# Design review of a nanobody against L-rhamnose mutarotase

The target was L-rhamnose mutarotase from a Christensenellaceae bacterium.

Target sequence: MKKRYCFVIEINEDQMEDYVALHKNPWPETLKGLKDAGADELVIYRYKNFSILFYECEDINKVYKLWGANETCPKWNERLKNAYKISPKIDGSGDVETLEKIFDLNQQLAGKLEPY

Starting nanobody, numbered sequentially rather than by an antibody scheme: QVQLVESGGGLVQAGDSLRLSCAASGRTSRINAIAWFRQAPGKEREFVAAINWYLETTYYADSVRGRFTISKDNAKNTVNLRMNSLKSEDTAIYYCAAQLGAGPRGVAKEELYNYWGQGTQVTVSS

Predicted starting complex, target first:
Amino acid sequence: MKKRYCFVIEINEDQMEDYVALHKNPWPETLKGLKDAGADELVIYRYKNFSILFYECEDINKVYKLWGANETCPKWNERLKNAYKISPKIDGSGDVETLEKIFDLNQQLAGKLEPY
Amino acid sequence: QVQLVESGGGLVQAGDSLRLSCAASGRTSRINAIAWFRQAPGKEREFVAAINWYLETTYYADSVRGRFTISKDNAKNTVNLRMNSLKSEDTAIYYCAAQLGAGPRGVAKEELYNYWGQGTQVTVSS
């Protein structure tokens, strides 16, 4: 069953344009590696110095565990090591910290609405 | 922003081996690929070999495939070109060049290389 996850990575201000350029023209190896790891969708938006990532997948922790085992992962992380203001845990070493979901329209509609 | 310094050129006999080195310094984090190009007297500069900086995938011109090996020494930020079975046709000035940017690009296209070394002479006598 697919779930939706969101998280945010702060990017160093002087690295943001390079970060964006790389994600607009990424390595095919990274794309294949993430897809093989079970990322059904990954969409990234930029807001100021923040990278906002939306995943659809069955289990985000499994995705990052499998991605972290892929030989491309450490090379991709090395290419981006100066971009991150705080290095994210995206190497499979621990649980990925995602944003709290506070509203889901279809989930609310599928549940029992409270009477007025 | 990137400086490249070649070393290892010289005079050798046909059949010998030689190792060229390209030391990269400065803002190397944005390097996409390092390549070797060469220019023989009276000829246009031609592609020899390239290596992706991070992926370390290697690329070779047909004329050197199987004889030359390009590799990267991450501890020293150097790219080496080991040239085996040298021929007189390999005589040239060898240039190291750095391609900056993001993602896949043409590694054999000299116009896409942003920084160049001064070159090192390789002379192969018969």

Nothing here was measured; every structure and every outcome was a computed prediction.

## Round 1: Arg30Tyr + Gly103Tyr + Pro104Ile

The predicted effect of Arg30Tyr + Gly103Tyr + Pro104Ile was weaker binding than the starting design, which remained the current lead. Arg30, in the binder's CDR1 loop, had formed a salt bridge with target Asp18. In CDR3, Gly103 had grazed target Leu22, Asn25 and Trp27, while Pro104 had rested against target Asn25, Trp27 and Pro28. The variant could not be placed reliably. Losing the charge may have mattered, as may replacing the glycine and proline that probably shaped the loop.

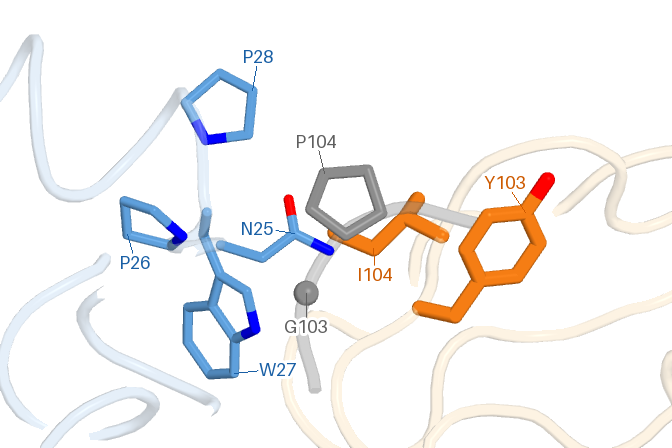
Gly103Tyr and Pro104Ile overlaid on the earlier pose near target Asn25, Pro26, Trp27 and Pro28, with old side chains gray, new ones orange and target residues blue. Dashes in these pictures mark polar contacts in a single prediction; the discussion ignores those that don't recur across predictions.

## Round 2: Arg30Ser + Tyr54Phe + Gly101Pro

In modelled binding, the Arg30Ser + Tyr54Phe + Gly101Pro variant was impaired, and the starting design was kept. Serine could not reproduce the salt bridge to target Asp18. Tyr54 in CDR2, which had lain against target Trp27, Glu78 and Arg79, lost its hydroxyl, and proline restricted a CDR3 position at the edge of target Arg79. No dependable complex emerged to show which change did the harm.

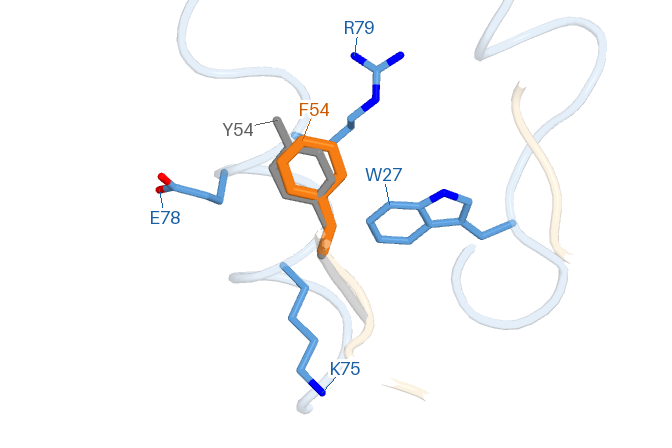
Tyr54Phe overlaid on the earlier pose, beside target Trp27, Lys75, Glu78 and Arg79.

## Round 3: Leu55Ile + Gly103Phe + Pro104Leu

With Leu55Ile + Gly103Phe + Pro104Leu, recognition of the target was predicted to deteriorate, so the current lead stood. Leu55 in CDR2 had contacted target Trp27 and Glu29 and made a backbone hydrogen bond to target Lys75. The variant's placement was uncertain. As in round 1, bulky residues had replaced binder Gly103 and Pro104, suggesting that this stretch needed its original shape, although neither round isolated it.

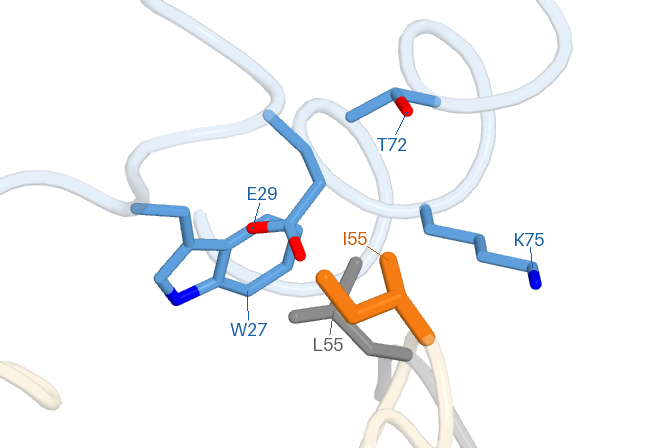
Leu55Ile with target Trp27, Glu29, Thr72 and Lys75.

## Round 4: Arg30Ile + Asn32Asp + Leu100Arg

Engineering in Arg30Ile + Asn32Asp + Leu100Arg made the nanobody a tighter predicted partner, and this variant became the current lead. Neither Asn32 in CDR1 nor Leu100 in CDR3 had engaged the target steadily. Asp32 now formed a salt bridge with target Arg79 and a hydrogen bond with target Trp27. Arg100 took over the salt bridge to target Asp18, leaned on target Ala21 and made a backbone hydrogen bond to target Asn25. Ile30 only brushed the surface, but it removed a positive charge that had sat near target Arg79.

The nanobody also shifted. Its Leu55 traded the hydrogen bond to target Lys75 for packing, its Thr57 and Gln99 gained hydrogen bonds to target Glu29 and Asn25 respectively, and its Ala102 left target Ala21 and Leu22. Better charge pairing plausibly explained the gain, though the credit belonged to the three mutations together.

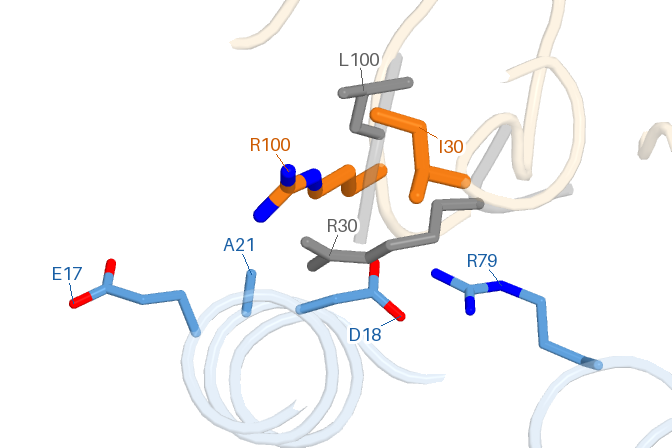
Leu100Arg and Arg30Ile, with the old binder overlaid on the new pose, near target Glu17, Asp18, Ala21 and Arg79.

## Round 5: Ile30Asp + Tyr59Ser + Ala102Leu

When Ile30Asp + Tyr59Ser + Ala102Leu was applied, predicted binding weakened sharply, and the round 4 design stayed ahead. Binder Ile30 had lain near target Asp18 and Arg79, Tyr59 had skimmed target Pro28 and Glu29, and Ala102 had shared a backbone hydrogen bond with target Asn25. No trustworthy arrangement was found, so repulsion from target Asp18 and crowding by the new leucine remained only possibilities.

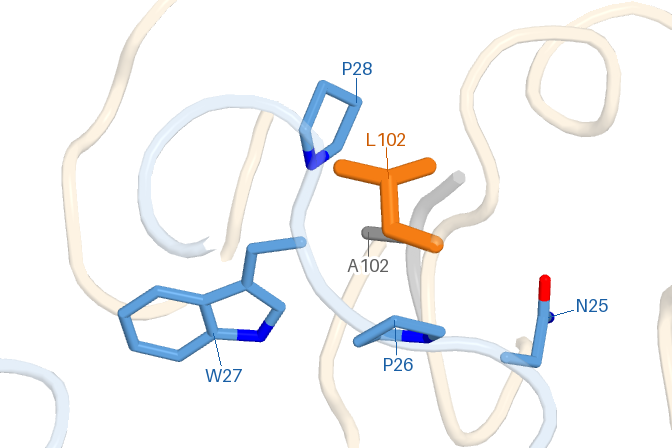
Ala102Leu beside target Asn25, Pro26, Trp27 and Pro28.

## Round 6: Tyr54Gln

The computed effect of Tyr54Gln was much weaker binding, and the mutation was dropped. The binder's tyrosine had nestled against target Trp27, Glu78 and Arg79, whereas the glutamine variant had no well-defined binding mode. A flexible polar amide was probably a poor substitute for a broad ring against tryptophan and the carbon stems of charged side chains.

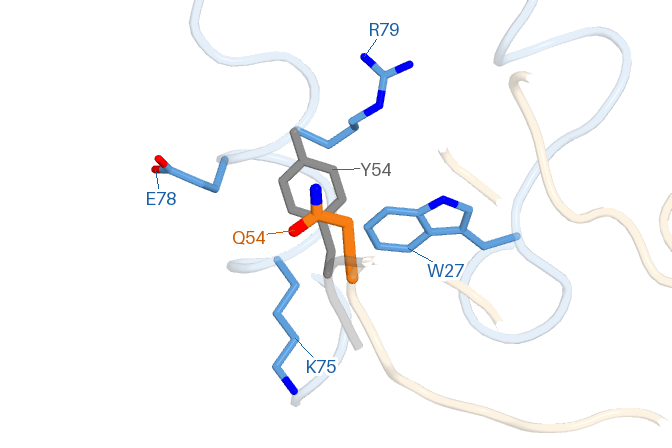
Tyr54Gln among target Trp27, Lys75, Glu78 and Arg79.

## Round 7: Arg27Ser + Asn52Met + Arg100Ile

In predicted binding, the Arg27Ser + Asn52Met + Arg100Ile variant was severely impaired and was set aside. Arg27 in CDR1 had only skirted target Asp14 and Gln15, and Asn52 in CDR2 had scarcely reached target Trp27. Binder Arg100 had held the salt bridge to target Asp18, which isoleucine could not form. That was the likeliest cost, but there was no reliable structure to confirm it.

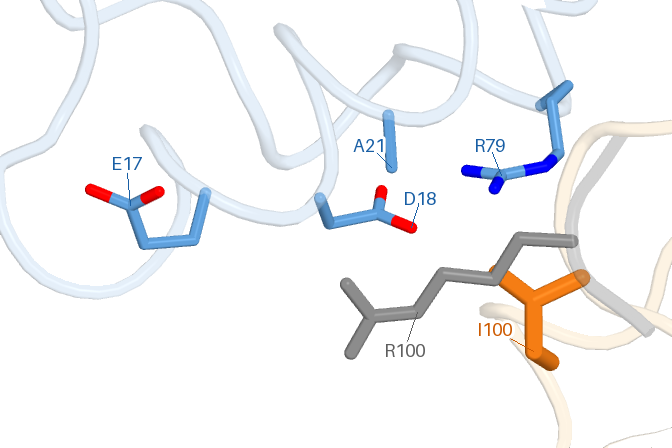
Arg100Ile with target Glu17, Asp18, Ala21 and Arg79.

## Round 8: Arg27Glu + Asn52Asp + Gly101Ala

With Arg27Glu + Asn52Asp + Gly101Ala, recognition was expected to deteriorate greatly, leaving the current lead in place. All three original binder residues had made only glancing contacts, Gly101 with target Leu22 and Asn25, yet the variant could not be positioned with confidence. Those contacts did not explain so large a loss. Added negative charge near an acidic surface, or reduced backbone freedom in CDR3, may have contributed.

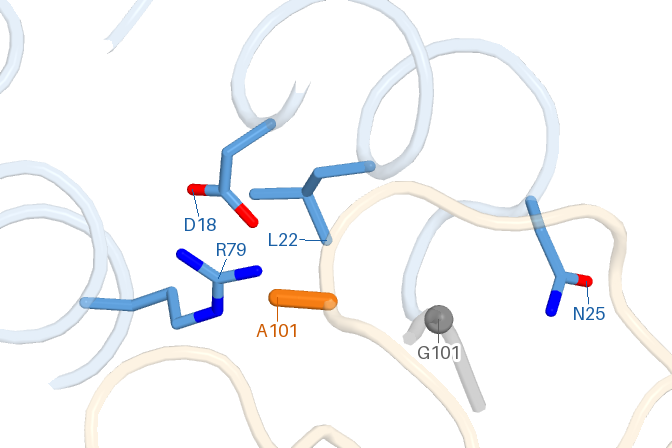
Gly101Ala overlaid on the earlier pose, near target Asp18, Leu22, Asn25 and Arg79.

## Round 9: Asn52His + Arg105Lys

Once Asn52His + Arg105Lys was built in, the target had a tighter modelled partner, and both mutations entered the current lead. Where binder Asn52 had hardly met target Trp27, His52 settled against it. CDR3 position 105 made no lasting contact as either arginine or lysine. The gain came despite the loss of hydrogen bonds from binder Thr57 to target Glu29 and between the backbones of binder Gly103 and target Pro26. Contact between the histidine and tryptophan rings was the more plausible cause, although the histidine was not tested alone.

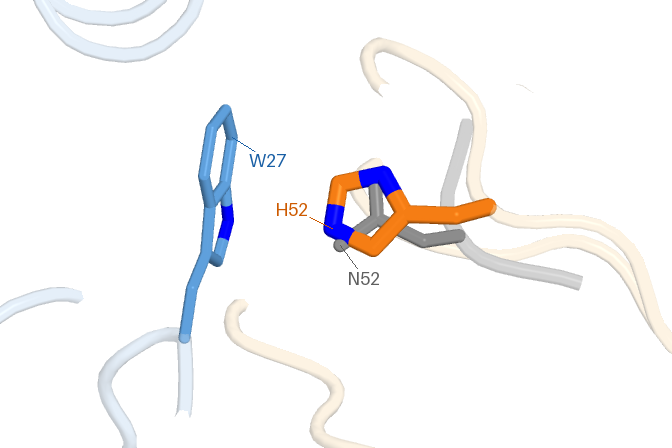
Asn52His next to target Trp27.

## Round 10: Tyr54Phe

When Tyr54Phe was applied alone, the predicted hold on the target weakened, and the round 9 design was retained. Binder Phe54 met target Trp27, Glu78 and Arg79 just as tyrosine had, so the contacts offered no explanation. The hydroxyl may have suited these partly charged surroundings better than a bare ring.

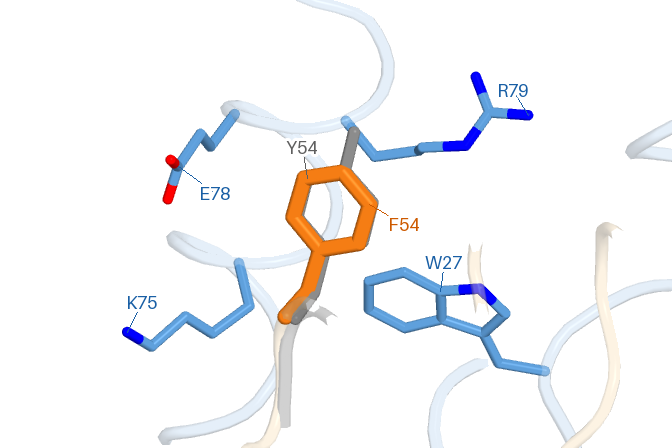
Tyr54Phe with target Trp27, Lys75, Glu78 and Arg79.

## Round 11: Arg27Leu + Ser29Gly + Leu55Phe

The expected effect of Arg27Leu + Ser29Gly + Leu55Phe was far weaker binding, and none of the three was kept. In the current lead, binder Arg27 had a hydrogen bond to target Gln15, which leucine gave up. Binder Gly29 gained a backbone hydrogen bond to target Arg79, which serine had only grazed. Phe55 kept leucine's contacts with target Trp27, Glu29 and Lys75 and added Thr72.

Other contacts formed too, but binder Ile30 lost its packing against target Asp18, and binder Tyr54 lost target Glu78. The larger ring or a looser CDR1 may have disturbed the fit of neighbouring residues.

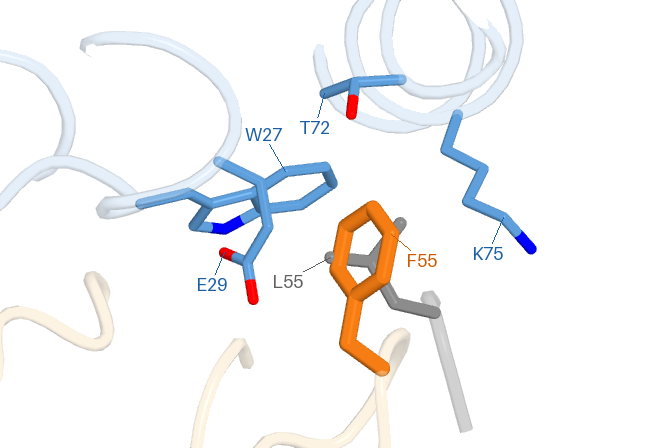
Leu55Phe beside target Trp27, Glu29, Thr72 and Lys75.

## Round 12: Tyr54Asp

In computed binding, the Tyr54Asp variant was heavily impaired, so tyrosine stayed. The binder lost the ring that had covered target Trp27, Glu78 and Arg79, and no credible complex was obtained. Repulsion from target Glu78 was possible, but neutral glutamine had also fared very poorly, pointing to the missing ring as the shared problem.

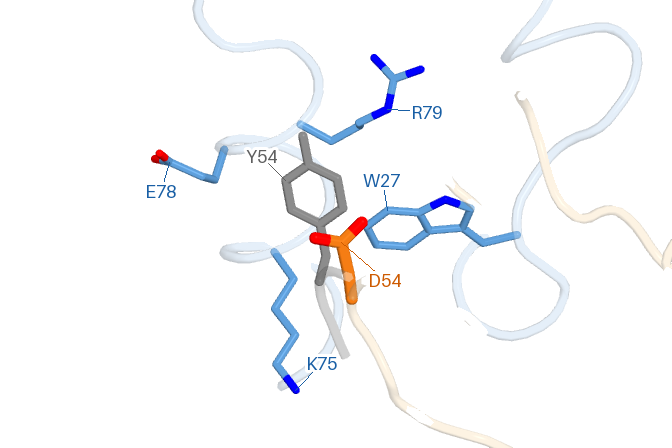
Tyr54Asp among target Trp27, Lys75, Glu78 and Arg79.

## Round 13: Asp32Tyr + Arg100Asp + Ala102Thr

With Asp32Tyr + Arg100Asp + Ala102Thr, modelled recognition deteriorated steeply, and the current lead was unchanged. The mutations removed the binder's salt-bridge partners for target Arg79 and Asp18, and put an acid where arginine had faced the latter. Binder Ala102 had only lightly touched target Asn25, Trp27 and Pro28. The variant's position was unresolved, but broken charge pairing seemed the likeliest cause.

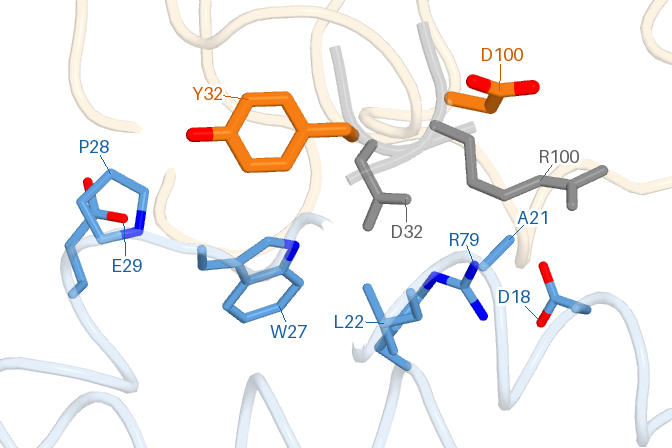
Asp32Tyr and Arg100Asp with target residues including Asp18, Ala21, Trp27 and Arg79.

## Round 14: Leu55Val

Introducing Leu55Val gave the target a looser predicted partner, and leucine was retained. Binder Val55 still met target Trp27 and Glu29 but no longer reached Lys75, and binder Tyr54 lost target Glu78. The hydrogen bonds lost in round 9 returned without making up the difference. Valine was probably too short, or branched too near the backbone, to fill this site as leucine had.

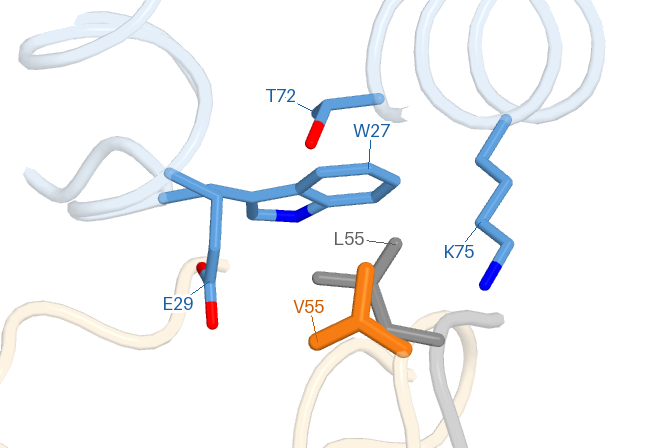
Leu55Val with target Trp27, Glu29, Thr72 and Lys75.

## Round 15: Asp32Ile

When Asp32Ile was applied, the computed association weakened drastically, and the mutation was discarded. Isoleucine could supply neither binder Asp32's hydrogen bond to target Trp27 nor its salt bridge to target Arg79, and the variant had no convincing placement. This single change supported the inference that the site favored a small polar residue, particularly an acid.

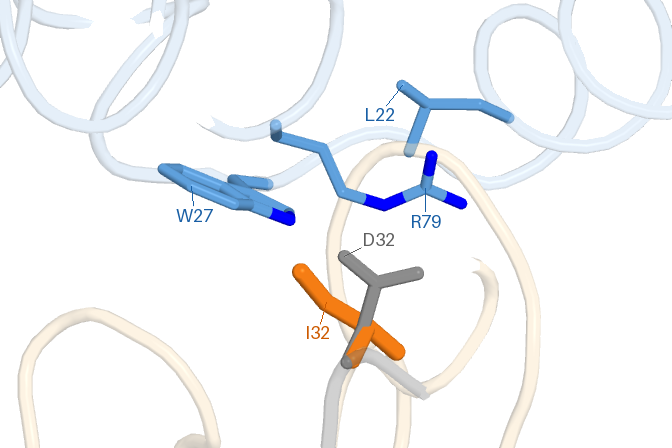
Asp32Ile overlaid on the earlier pose, near target Leu22, Trp27 and Arg79.

## Round 16: Ser29Ala

The predicted effect of Ser29Ala was stronger binding, and the variant replaced the round 9 design as the current lead. Serine and alanine at this CDR1 position both made only marginal contact with target Arg79, so the contacts did not account for the gain. An influence on the loop's preferred shape was one possibility.

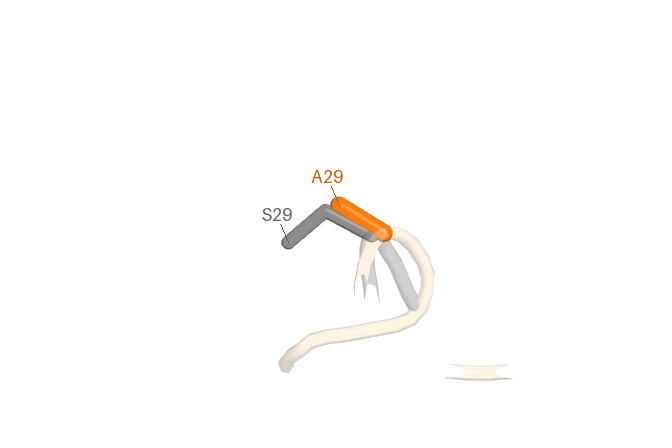
Ser29Ala, with no target residue close enough to be drawn.

## Round 17: Arg100Tyr

In modelled binding, the Arg100Tyr variant was greatly impaired and was not carried forward. In the current lead, binder Arg100 formed salt bridges with both Glu17 and Asp18 of the target and lay against its Ala21. Tyrosine preserved only the backbone hydrogen bond to target Asn25, and binder Pro104 lost target Pro26. New CDR1 contacts with target Arg79 and Trp27 apparently could not offset the missing charge pairing.

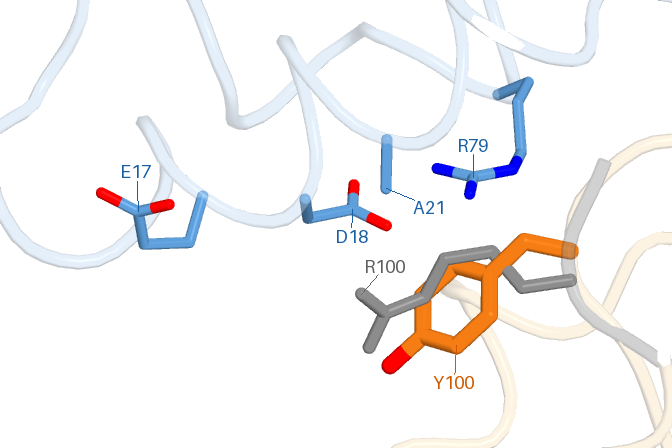
Arg100Tyr beside target Glu17, Asp18, Ala21 and Arg79.

## Round 18: Ile30Leu + Arg100Lys

Engineering in Ile30Leu + Arg100Lys produced a far looser predicted partner, and the current lead held. Binder Leu30 touched target Asp18 as isoleucine had. Lys100 kept the salt bridge to target Asp18 and the backbone hydrogen bond to target Asn25, but missed Glu17 and Ala21. Binder Pro104 again lost target Pro26, while Asp32 and Ala102 gained contacts with target Trp27 and Asn25 respectively. Arginine's broad guanidinium group may have spanned the neighbouring acids in a way lysine could not, though a cost from Ile30Leu was not excluded.

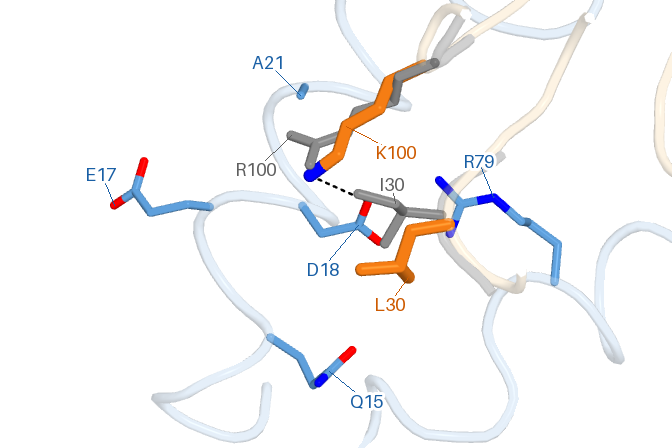
Arg100Lys and Ile30Leu with target Gln15, Glu17, Asp18, Ala21 and Arg79.

## Final design: Ser29Ala + Arg30Ile + Asn32Asp + Asn52His + Leu100Arg + Arg105Lys

The best design came from round 16 and also carried the mutations of rounds 4 and 9. It was predicted to bind far better than the starting nanobody, with a confidently modelled interface.

Final sequence: QVQLVESGGGLVQAGDSLRLSCAASGRTAIIDAIAWFRQAPGKEREFVAAIHWYLETTYYADSVRGRFTISKDNAKNTVNLRMNSLKSEDTAIYYCAAQRGAGPKGVAKEELYNYWGQGTQVTVSS

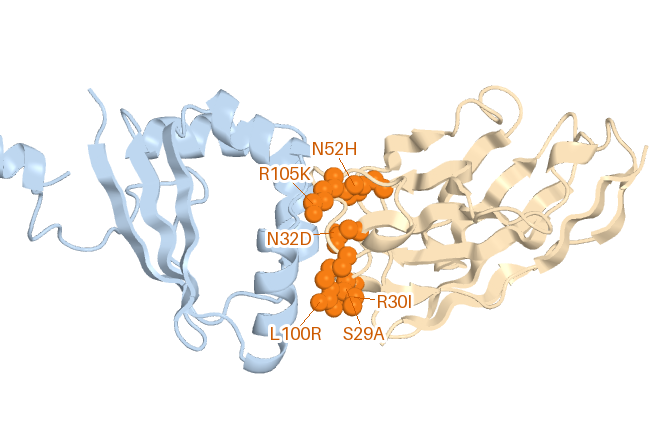
The whole final complex, with the target pale blue, the binder pale orange and side chains that differ from the start as orange spheres.

## What the predictions favored

The predictions favored matched charges on the target's helices: arginine at binder position 100 for target Glu17 and Asp18, and aspartate at binder position 32 for target Arg79, with a hydrogen bond to the nearby Trp27. Isoleucine at binder position 30 accompanied this arrangement without adding positive charge near target Arg79.

Around Trp27, in the target's loop, they favored the binder's His52 ring, an aromatic residue at 54 with tyrosine ahead of phenylalanine, and leucine at 55 reaching to target Lys75. Binder Gln99, Arg100 and Gly103 hydrogen-bonded to target Asn25, while Pro104 rested on target Pro26. Alanine was preferred to serine at binder position 29 for no evident contact reason.

The clearest binder changes to avoid, each tested alone, were removing the ring or hydroxyl at 54, shortening 55 to valine, and replacing Asp32 with isoleucine or Arg100 with tyrosine. Lysine at 100, phenylalanine at 55 and larger residues at 101 to 104 were also disfavored, but only in combinations, so their individual costs remained uncertain.